Scientist: The binder covers a surface of a bacterial WYL domain-containing protein where strands and loops meet a helical stretch, mixing aromatic and charged side chains.

The target is: MAVNVQMLVTDQLDLGQIRAAIRNRVKLRLVYSDQAGEASERIIWPIGVVYFEAVRLVVGWCELRQDFRHFRTDRIQQVTFLSEVYAAQTCDLLRAWREAEARKNACQVIRSVALEQEVLL

The starting antibody Fv is: VH: QVQLVESGGGVVKPGGSLRVSCVVSGFTSLLYSDHWVRQAPGKGLEWVSSILFDGSIINYAESVKGRFTISRDNAKNSLYLQMNSLRAEDTAVYYCARSIPAFGSGIFLDPWGQGTLVTVSS VL: QAVVTQPPSVSGAPGQRVIISCTGSGSNIGDDDSVHWYQQLPGTAPKLLIYGNNERPSGVPDRFSGSKSGTSASLAITGLQAEDEADYYCQSSDSRGNLVFGGGTKLTVL

Backbone model:
């Protein structure tokens, strides 16, 4: 019997460790696949875990893009928990993220993420 | 809304030093990056340097690395570019600009200051 | 050395449509990269015209539009007006997060 291996990356990600990194403001290094399947490496400041359209997303500030991104957990090939911490407090980052979402005029995404973020705080 | 005003431009001899400044007003967002972009007379735009709001990430164009230092003073809402070992090719209008995130859009510059002219000549 | 290429000039008559191209590589205009456009009127600072490939900031008329396909991006200006005569720059980022500007395109309204 053949098994579809595309779910293995999502099933291996420990969201408990991600949530601990958020609480402790630990930087993550991600190896991440874009929509075209091209892998890239980035350092992020994780700020939340959210649910959107049946997928789990890690929300973070991406140092390379200097922008907030949603990272689909099924596209994260590798997570490294760095020794570095980011100085900005979680409440300030969440406010900045809400401002960035509003500037992009993505009201449905903002409402959905705001509810999940309250659980994490 | 957010306004940026540059100052400190002037005439300096090759090998000299000059510091340009940018004062930011009307902004309270936490996450942004500040940038210096220059434009030589009659030429296009050239990105020079950037600094994240907390100073933790700094980048330089290869043409200025080792000679220019970007810094910020958040108590004064000010951005600085210290330019040392100046060369004739550093002659340009120097603009400061800010990048404020719009989720998923990458790094783009809005607003811009008016620019300050730096002239390097004998 | 990341390079983004624009034509040095384009022209059009009032009311016409012009397109300004911006061409790079996968390392600066790939699938996960965004292209932004700036207008610079003579003697003034650049002004953001398009961000995130195709988004217009408040106050920019809808006759300005942007698009991206493959490693190329385009700025389209319809209903050309005399005040559109300016220099236009595209901008992306390289793989290290440094900003990369195109060489600029001078638009002449005939």
């Amino acid at each position: 019997m053949a098994v579809n291996v595309q779910m293995l990356v999502t099933d291996q990600l420990d969201l408990g460790q991600i949530r601990a990194a958020i609480r402790n403001r630990v930087k993550l290094r991600l190896v991440y696949s874009d929509q075209a399947g091209e892998a890239s490496e980035r350092i992020i400041w994780p700020i939340g875990v959210v649910y959107f359209e049946a997928v789990r997303l890690v929300v973070g500030w991406c140092e390379l893009r200097q922008d907030f991104r949603h990272f689909r957990t099924d596209r994260i090939q590798q997570v490294t928990f760095l020794s570095e911490v980011y100085a900005a407090q979680t409440c300030d980052l969440l406010r900045a993220w809400r401002e960035a979402e509003a500037r992009k005029n993505a009201c449905q995404v903002i409402r959905s993420v705001a509810l999940e973020q309250e659980v994490l705080l | 809304q957010v306004q940026l005003v540059e100052s400190g431009g002037g005439v300096v001899k090759p090998g000299g030093s000059l510091r340009v400044s940018c004062v930011v007003s009307g902004f309270t967002s936490l996450l942004y990056s500040d940038h210096w972009v220059r434009q030589a007379p009659g030429k296009g735009l050239e990105w020079v340097s950037s600094i994240l709001f907390d100073g933790s990430i700094i980048n330089y164009a290869e043409s200025v690395k080792g000679r220019f230092t970007i810094s910020r003073d958040n108590a004064k809402n000010s951005l600085y570019l210290q330019m040392n070992s100046l060369r004739a090719e550093d002659t340009a209008v120097y603009y400061c600009a800010r990048s404020i995130p719009a989720f998923g859009s990458g790094i783009f510059l809005d607003p811009w200051g008016q620019g300050t002219l730096v002239t390097v000549s004998s | 050395q990341a390079v983004v290429t624009q034509p040095p000039s384009v022209s059009g008559a009032p009311g016409q449509r012009v397109i300004i191209s911006c061409t790079g590589s996968g390392s600066n205009i790939g699938d996960d990269d965004s292209v932004h456009w700036y207008q610079q009127l003579p003697g003034t600072a650049p002004k953001l015209l398009i961000y995130g490939n195709n988004e217009r900031p408040s106050g920019v008329p809808d006759r300005f539009s942007g698009s991206k396909s493959g490693t190329s991006a385009s700025l389209a200006i319809t209903g050309l007006q005399a005040e559109d005569e300016a220099d236009y720059y595209c901008q992306s980022s390289d793989s290290r997060g440094n900003l990369v500007f195109g060489g600029g395109t001078k638009l002449t309204v005939l």

Colleague: These structures and outcomes all come from prediction, with no binding measured. Numbering is sequential along each chain; binder residues are marked heavy or light, and the rest are the target's.

Scientist: With the start as our reference, what does light D32->E in CDR-L1 do?

Colleague: Predicted affinity is essentially unchanged. Both acids form salt bridges with R42, R65 and R69. The longer glutamate also reaches D34, where like charges may cancel any benefit.

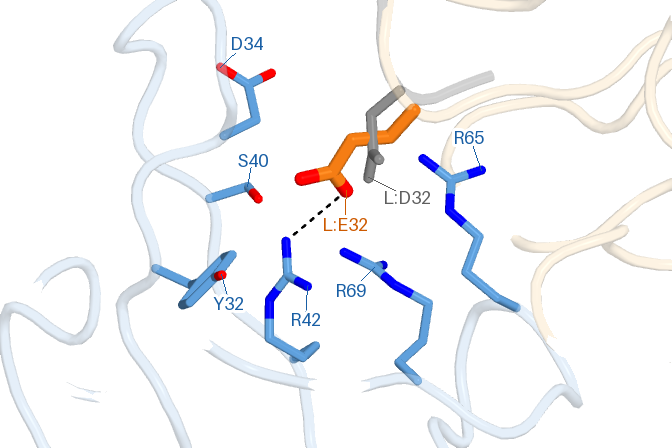
Light D32->E near R42, R65, R69 and D34, with the old side chain gray, the new one orange and target residues blue. Dashes in these pictures mark polar contacts in a single prediction; the description keeps to bonds found in a majority of the models.

Scientist: And heavy S33->N in CDR-H1?

Colleague: It ranks far worse. Serine hydrogen-bonds to Q66, and the variant cannot be placed reliably. Asparagine is also polar, so its extra size may be the problem.

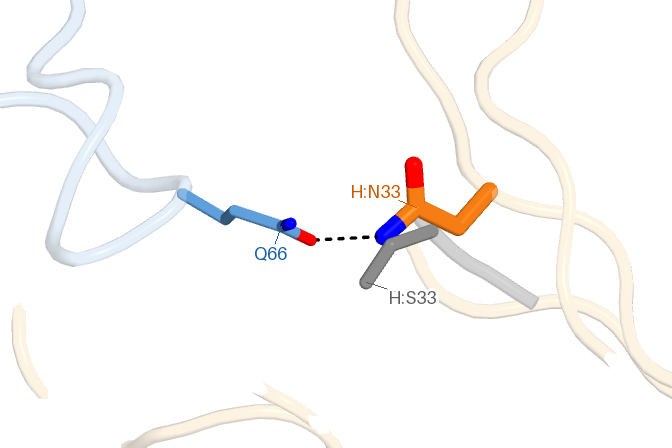
Heavy S33->N beside Q66.

Scientist: What about heavy S105->N in CDR-H3?

Colleague: That is predicted to impair binding. Serine hydrogen-bonds to K104 and, through its backbone, to D67. The variant's binding mode is uncertain, but a larger side chain might disturb this part of the loop.

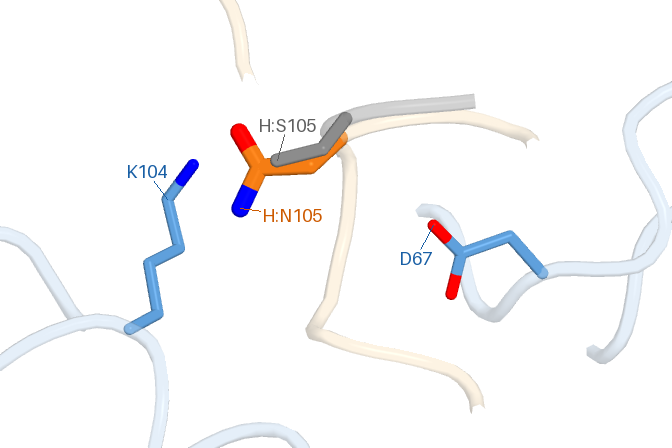
Heavy S105->N with D67 and K104.

Scientist: Suppose we combine heavy I100->P and heavy F103->L in that loop.

Colleague: Predicted affinity is much lower. Isoleucine rests against R103 and makes a backbone hydrogen bond to it, while phenylalanine nestles among F68, R69, H70, W97, A100 and E101. No dependable structure emerges, and this pair alone cannot show which change is responsible.

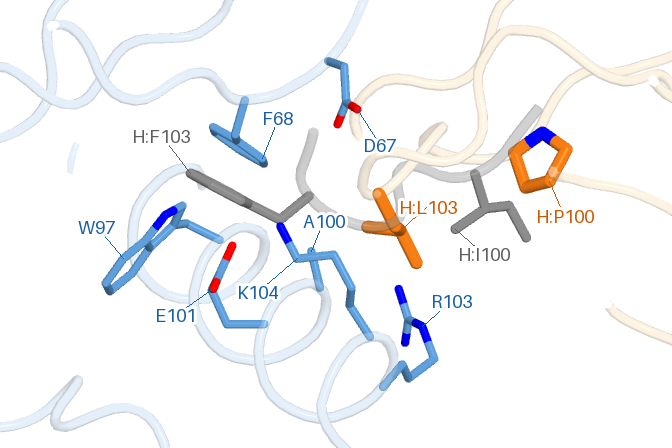
Heavy I100->P and F103->L among F68, W97, A100, E101 and R103.

Scientist: How does heavy L52->R in CDR-H2 fare?

Colleague: It is computed to be highly unfavorable. Leucine lies against W45, and the arginine variant has no trustworthy placement. A long, charged side chain probably fits this hydrophobic contact poorly.

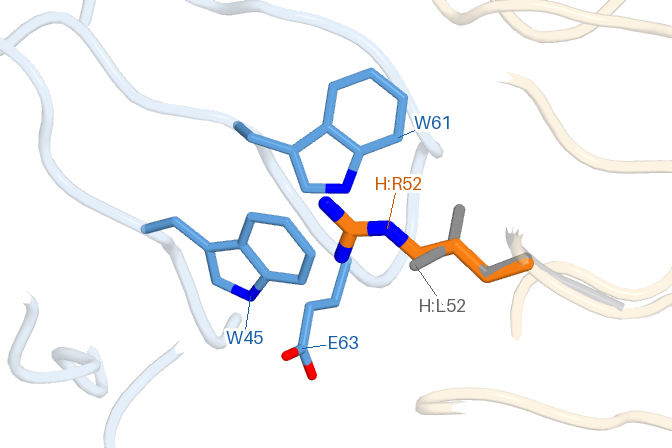
Heavy L52->R, laid onto the reference's pose, near W45, W61 and E63.

Scientist: And light D31->N in CDR-L1 with light G97->L in CDR-L3?

Colleague: Together they are predicted to diminish binding sharply. The aspartate only grazes D34 and A36, the glycine only L64, and the variant's position is unresolved. Such faint contacts don't explain the loss, though replacing glycine can crowd or strain a loop.

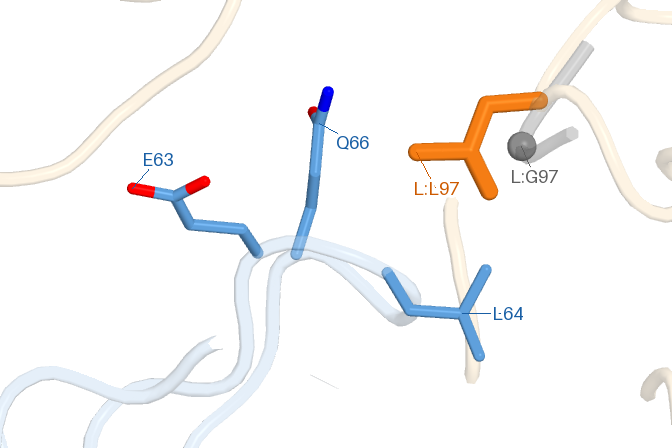
Light G97->L near E63, L64 and Q66.

Scientist: What happens with heavy I100->T?

Colleague: The ranking hardly moves. Threonine gives up the packing against R103 but keeps the backbone hydrogen bond, suggesting the backbone matters more here.

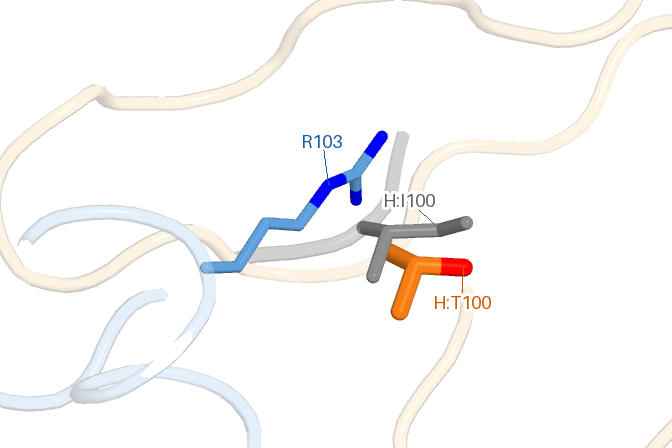
Heavy I100->T beside R103.

Scientist: And heavy F103->L by itself?

Colleague: It is computed to be about neutral. Leucine loses R69 and W97 but still meets F68, H70 and E101 and keeps the backbone hydrogen bond with A100. That implicates heavy I100->P in the earlier pair, perhaps because proline restricts the backbone and lacks an amide hydrogen.

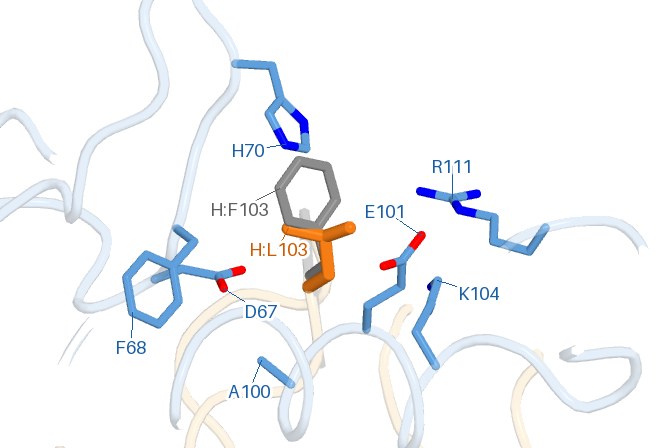
Heavy F103->L among F68, H70, A100 and E101.

Scientist: What of heavy G104->N, also in CDR-H3?

Colleague: It is predicted to boost binding greatly and becomes the reference. Glycine makes a backbone hydrogen bond to D67; asparagine instead pairs with the backbone of F68 and hydrogen-bonds to R69. Heavy A102 also bonds to the F68 backbone, heavy P101 gains contact with F68, and heavy L52 with W61. Some packing against R103 and W97 is lost, but the loop seems better anchored along the target's strand.

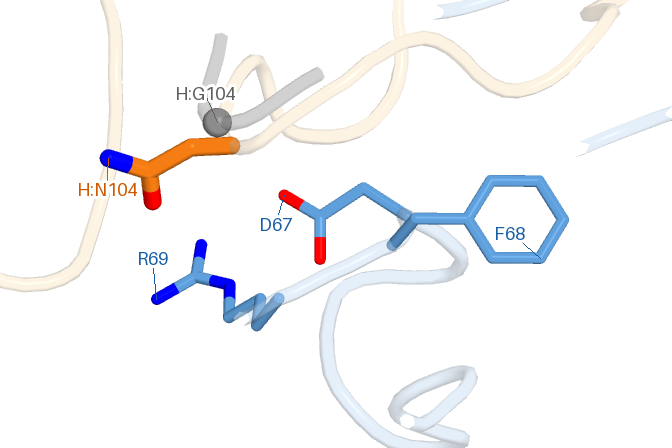
Heavy G104->N with D67, F68 and R69.

Scientist: From there, how about heavy F53->L in CDR-H2 plus heavy S105->G?

Colleague: The pair ranks worse. Phenylalanine sits against W45, whereas leucine finds no lasting partner, and heavy L31 loses touch with L93. Glycine keeps the backbone bond to D67. Lost aromatic packing is a plausible cause, but a more flexible CDR-H3 could contribute.

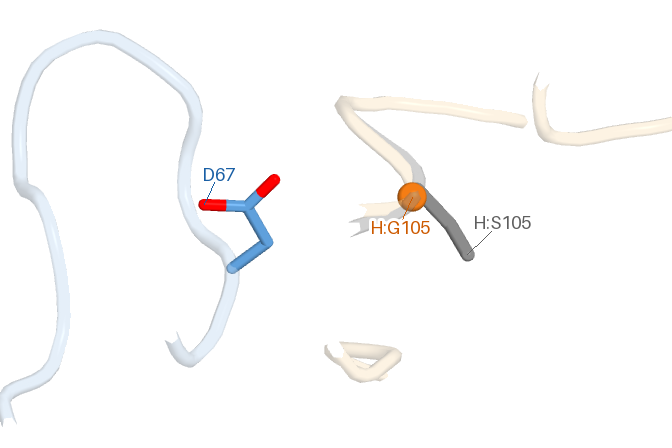
Heavy S105->G beside D67.

Scientist: And heavy S29->I in CDR-H1 with light E55->R in CDR-L2?

Colleague: Predicted binding stays about level. Serine skims A96 and E99, and isoleucine only E99. Glutamate brushes N105 in this reference, while arginine lies against K104 despite their like charges. Both positions look peripheral, although opposing effects could cancel.

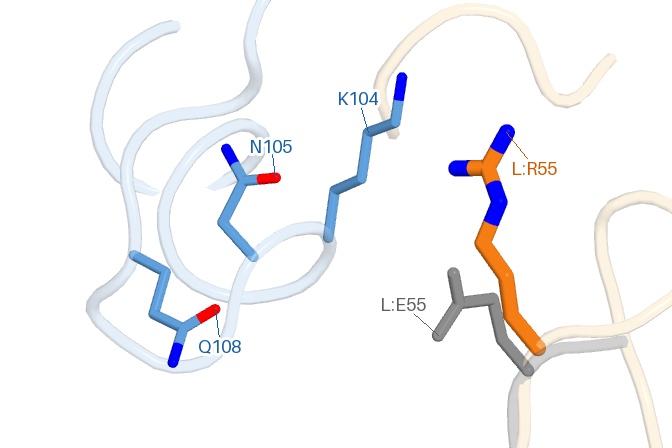
Light E55->R near K104, N105 and Q108.

Scientist: What does heavy F103->I do?

Colleague: Predicted affinity is higher, so it joins heavy G104->N in the reference. Phenylalanine here contacts F68, R69, H70 and K104; isoleucine keeps H70 and K104 and trades the others for A100 and E101. Its compact, branched shape may suit the helix face. Leucine's neutral result comes from before heavy G104->N, so the two aren't directly comparable.

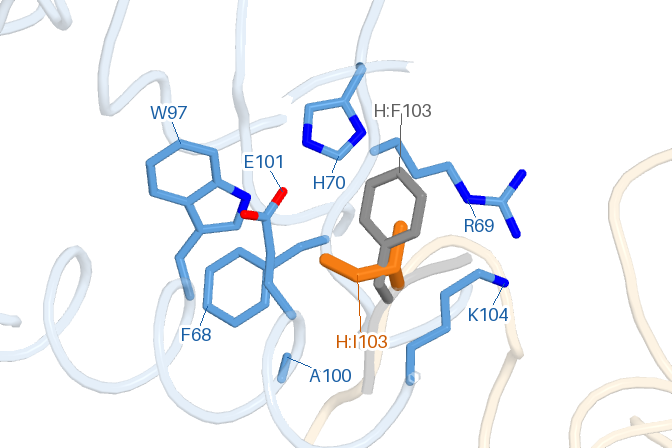
Heavy F103->I among F68, R69, H70, A100, E101 and K104.

Scientist: And light E55->Q?

Colleague: It ranks about the same. Glutamate forms a salt bridge with K104 in the current reference, and glutamine makes only glancing contact. That bridge appears to add little, as is common for exposed charge pairs.

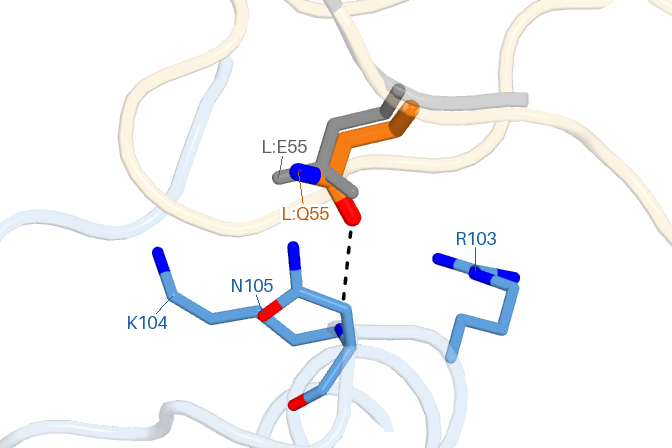
Light E55->Q near R103, K104 and N105.

Scientist: What about heavy L31->I in CDR-H1 with heavy A102->G in CDR-H3?

Colleague: They are predicted to improve binding, and both are kept. Leucine touches W61, F68, L93 and A96; isoleucine leaves the aromatics and sits against D92, L93 and A96 on the helix. Glycine retains the backbone bond with F68, while heavy I103 loses contact with K104. A closer helix fit or a more relaxed loop could account for the gain, but neither change is tested alone.

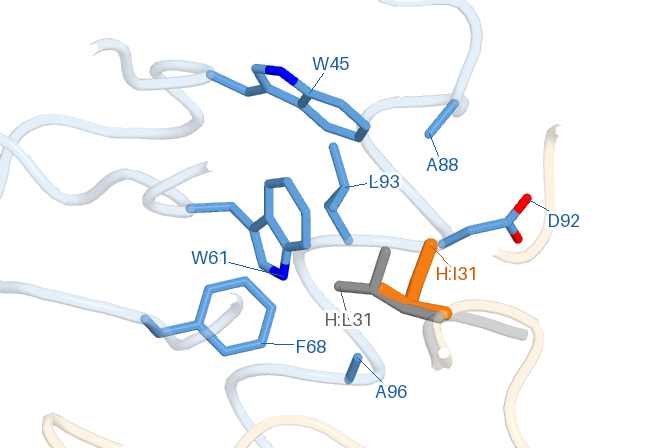
Heavy L31->I near W61, F68, D92, L93 and A96.

Scientist: Which design is best overall?

Colleague: The one carrying heavy L31->I, A102->G, F103->I and G104->N, with the light chain unchanged. It ranks far better than the start, and its interface is predicted with confidence.

Its sequence is: VH: QVQLVESGGGVVKPGGSLRVSCVVSGFTSLIYSDHWVRQAPGKGLEWVSSILFDGSIINYAESVKGRFTISRDNAKNSLYLQMNSLRAEDTAVYYCARSIPGINSGIFLDPWGQGTLVTVSS VL: QAVVTQPPSVSGAPGQRVIISCTGSGSNIGDDDSVHWYQQLPGTAPKLLIYGNNERPSGVPDRFSGSKSGTSASLAITGLQAEDEADYYCQSSDSRGNLVFGGGTKLTVL

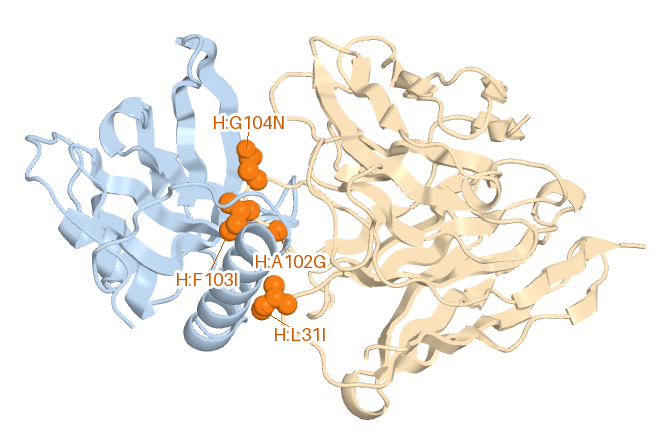
The final complex, with the target pale blue, the binder pale orange and the changed side chains as orange spheres.

Scientist: So what does this target want from a binder?

Colleague: The predictions favor a CDR-H3 that hydrogen-bonds along D67, F68 and R69, using asparagine at heavy N104 and the backbones of heavy G102, S105 and G106. Around it they favor hydrophobic side chains: heavy L52 and F53 against W45, heavy P101 against W61 and F68, and heavy I31 and I103 against the helix. A small polar residue suits heavy S33 opposite Q66, and acids at light D32 and D33 complement R65 and R69, while the charge at light E55 seems dispensable.

They disfavor asparagine at heavy S33 or S105, arginine at heavy L52, and probably proline at heavy I100. Light D31->N with G97->L, and heavy F53->L with S105->G, are unfavorable as pairs, with the individual effects unresolved.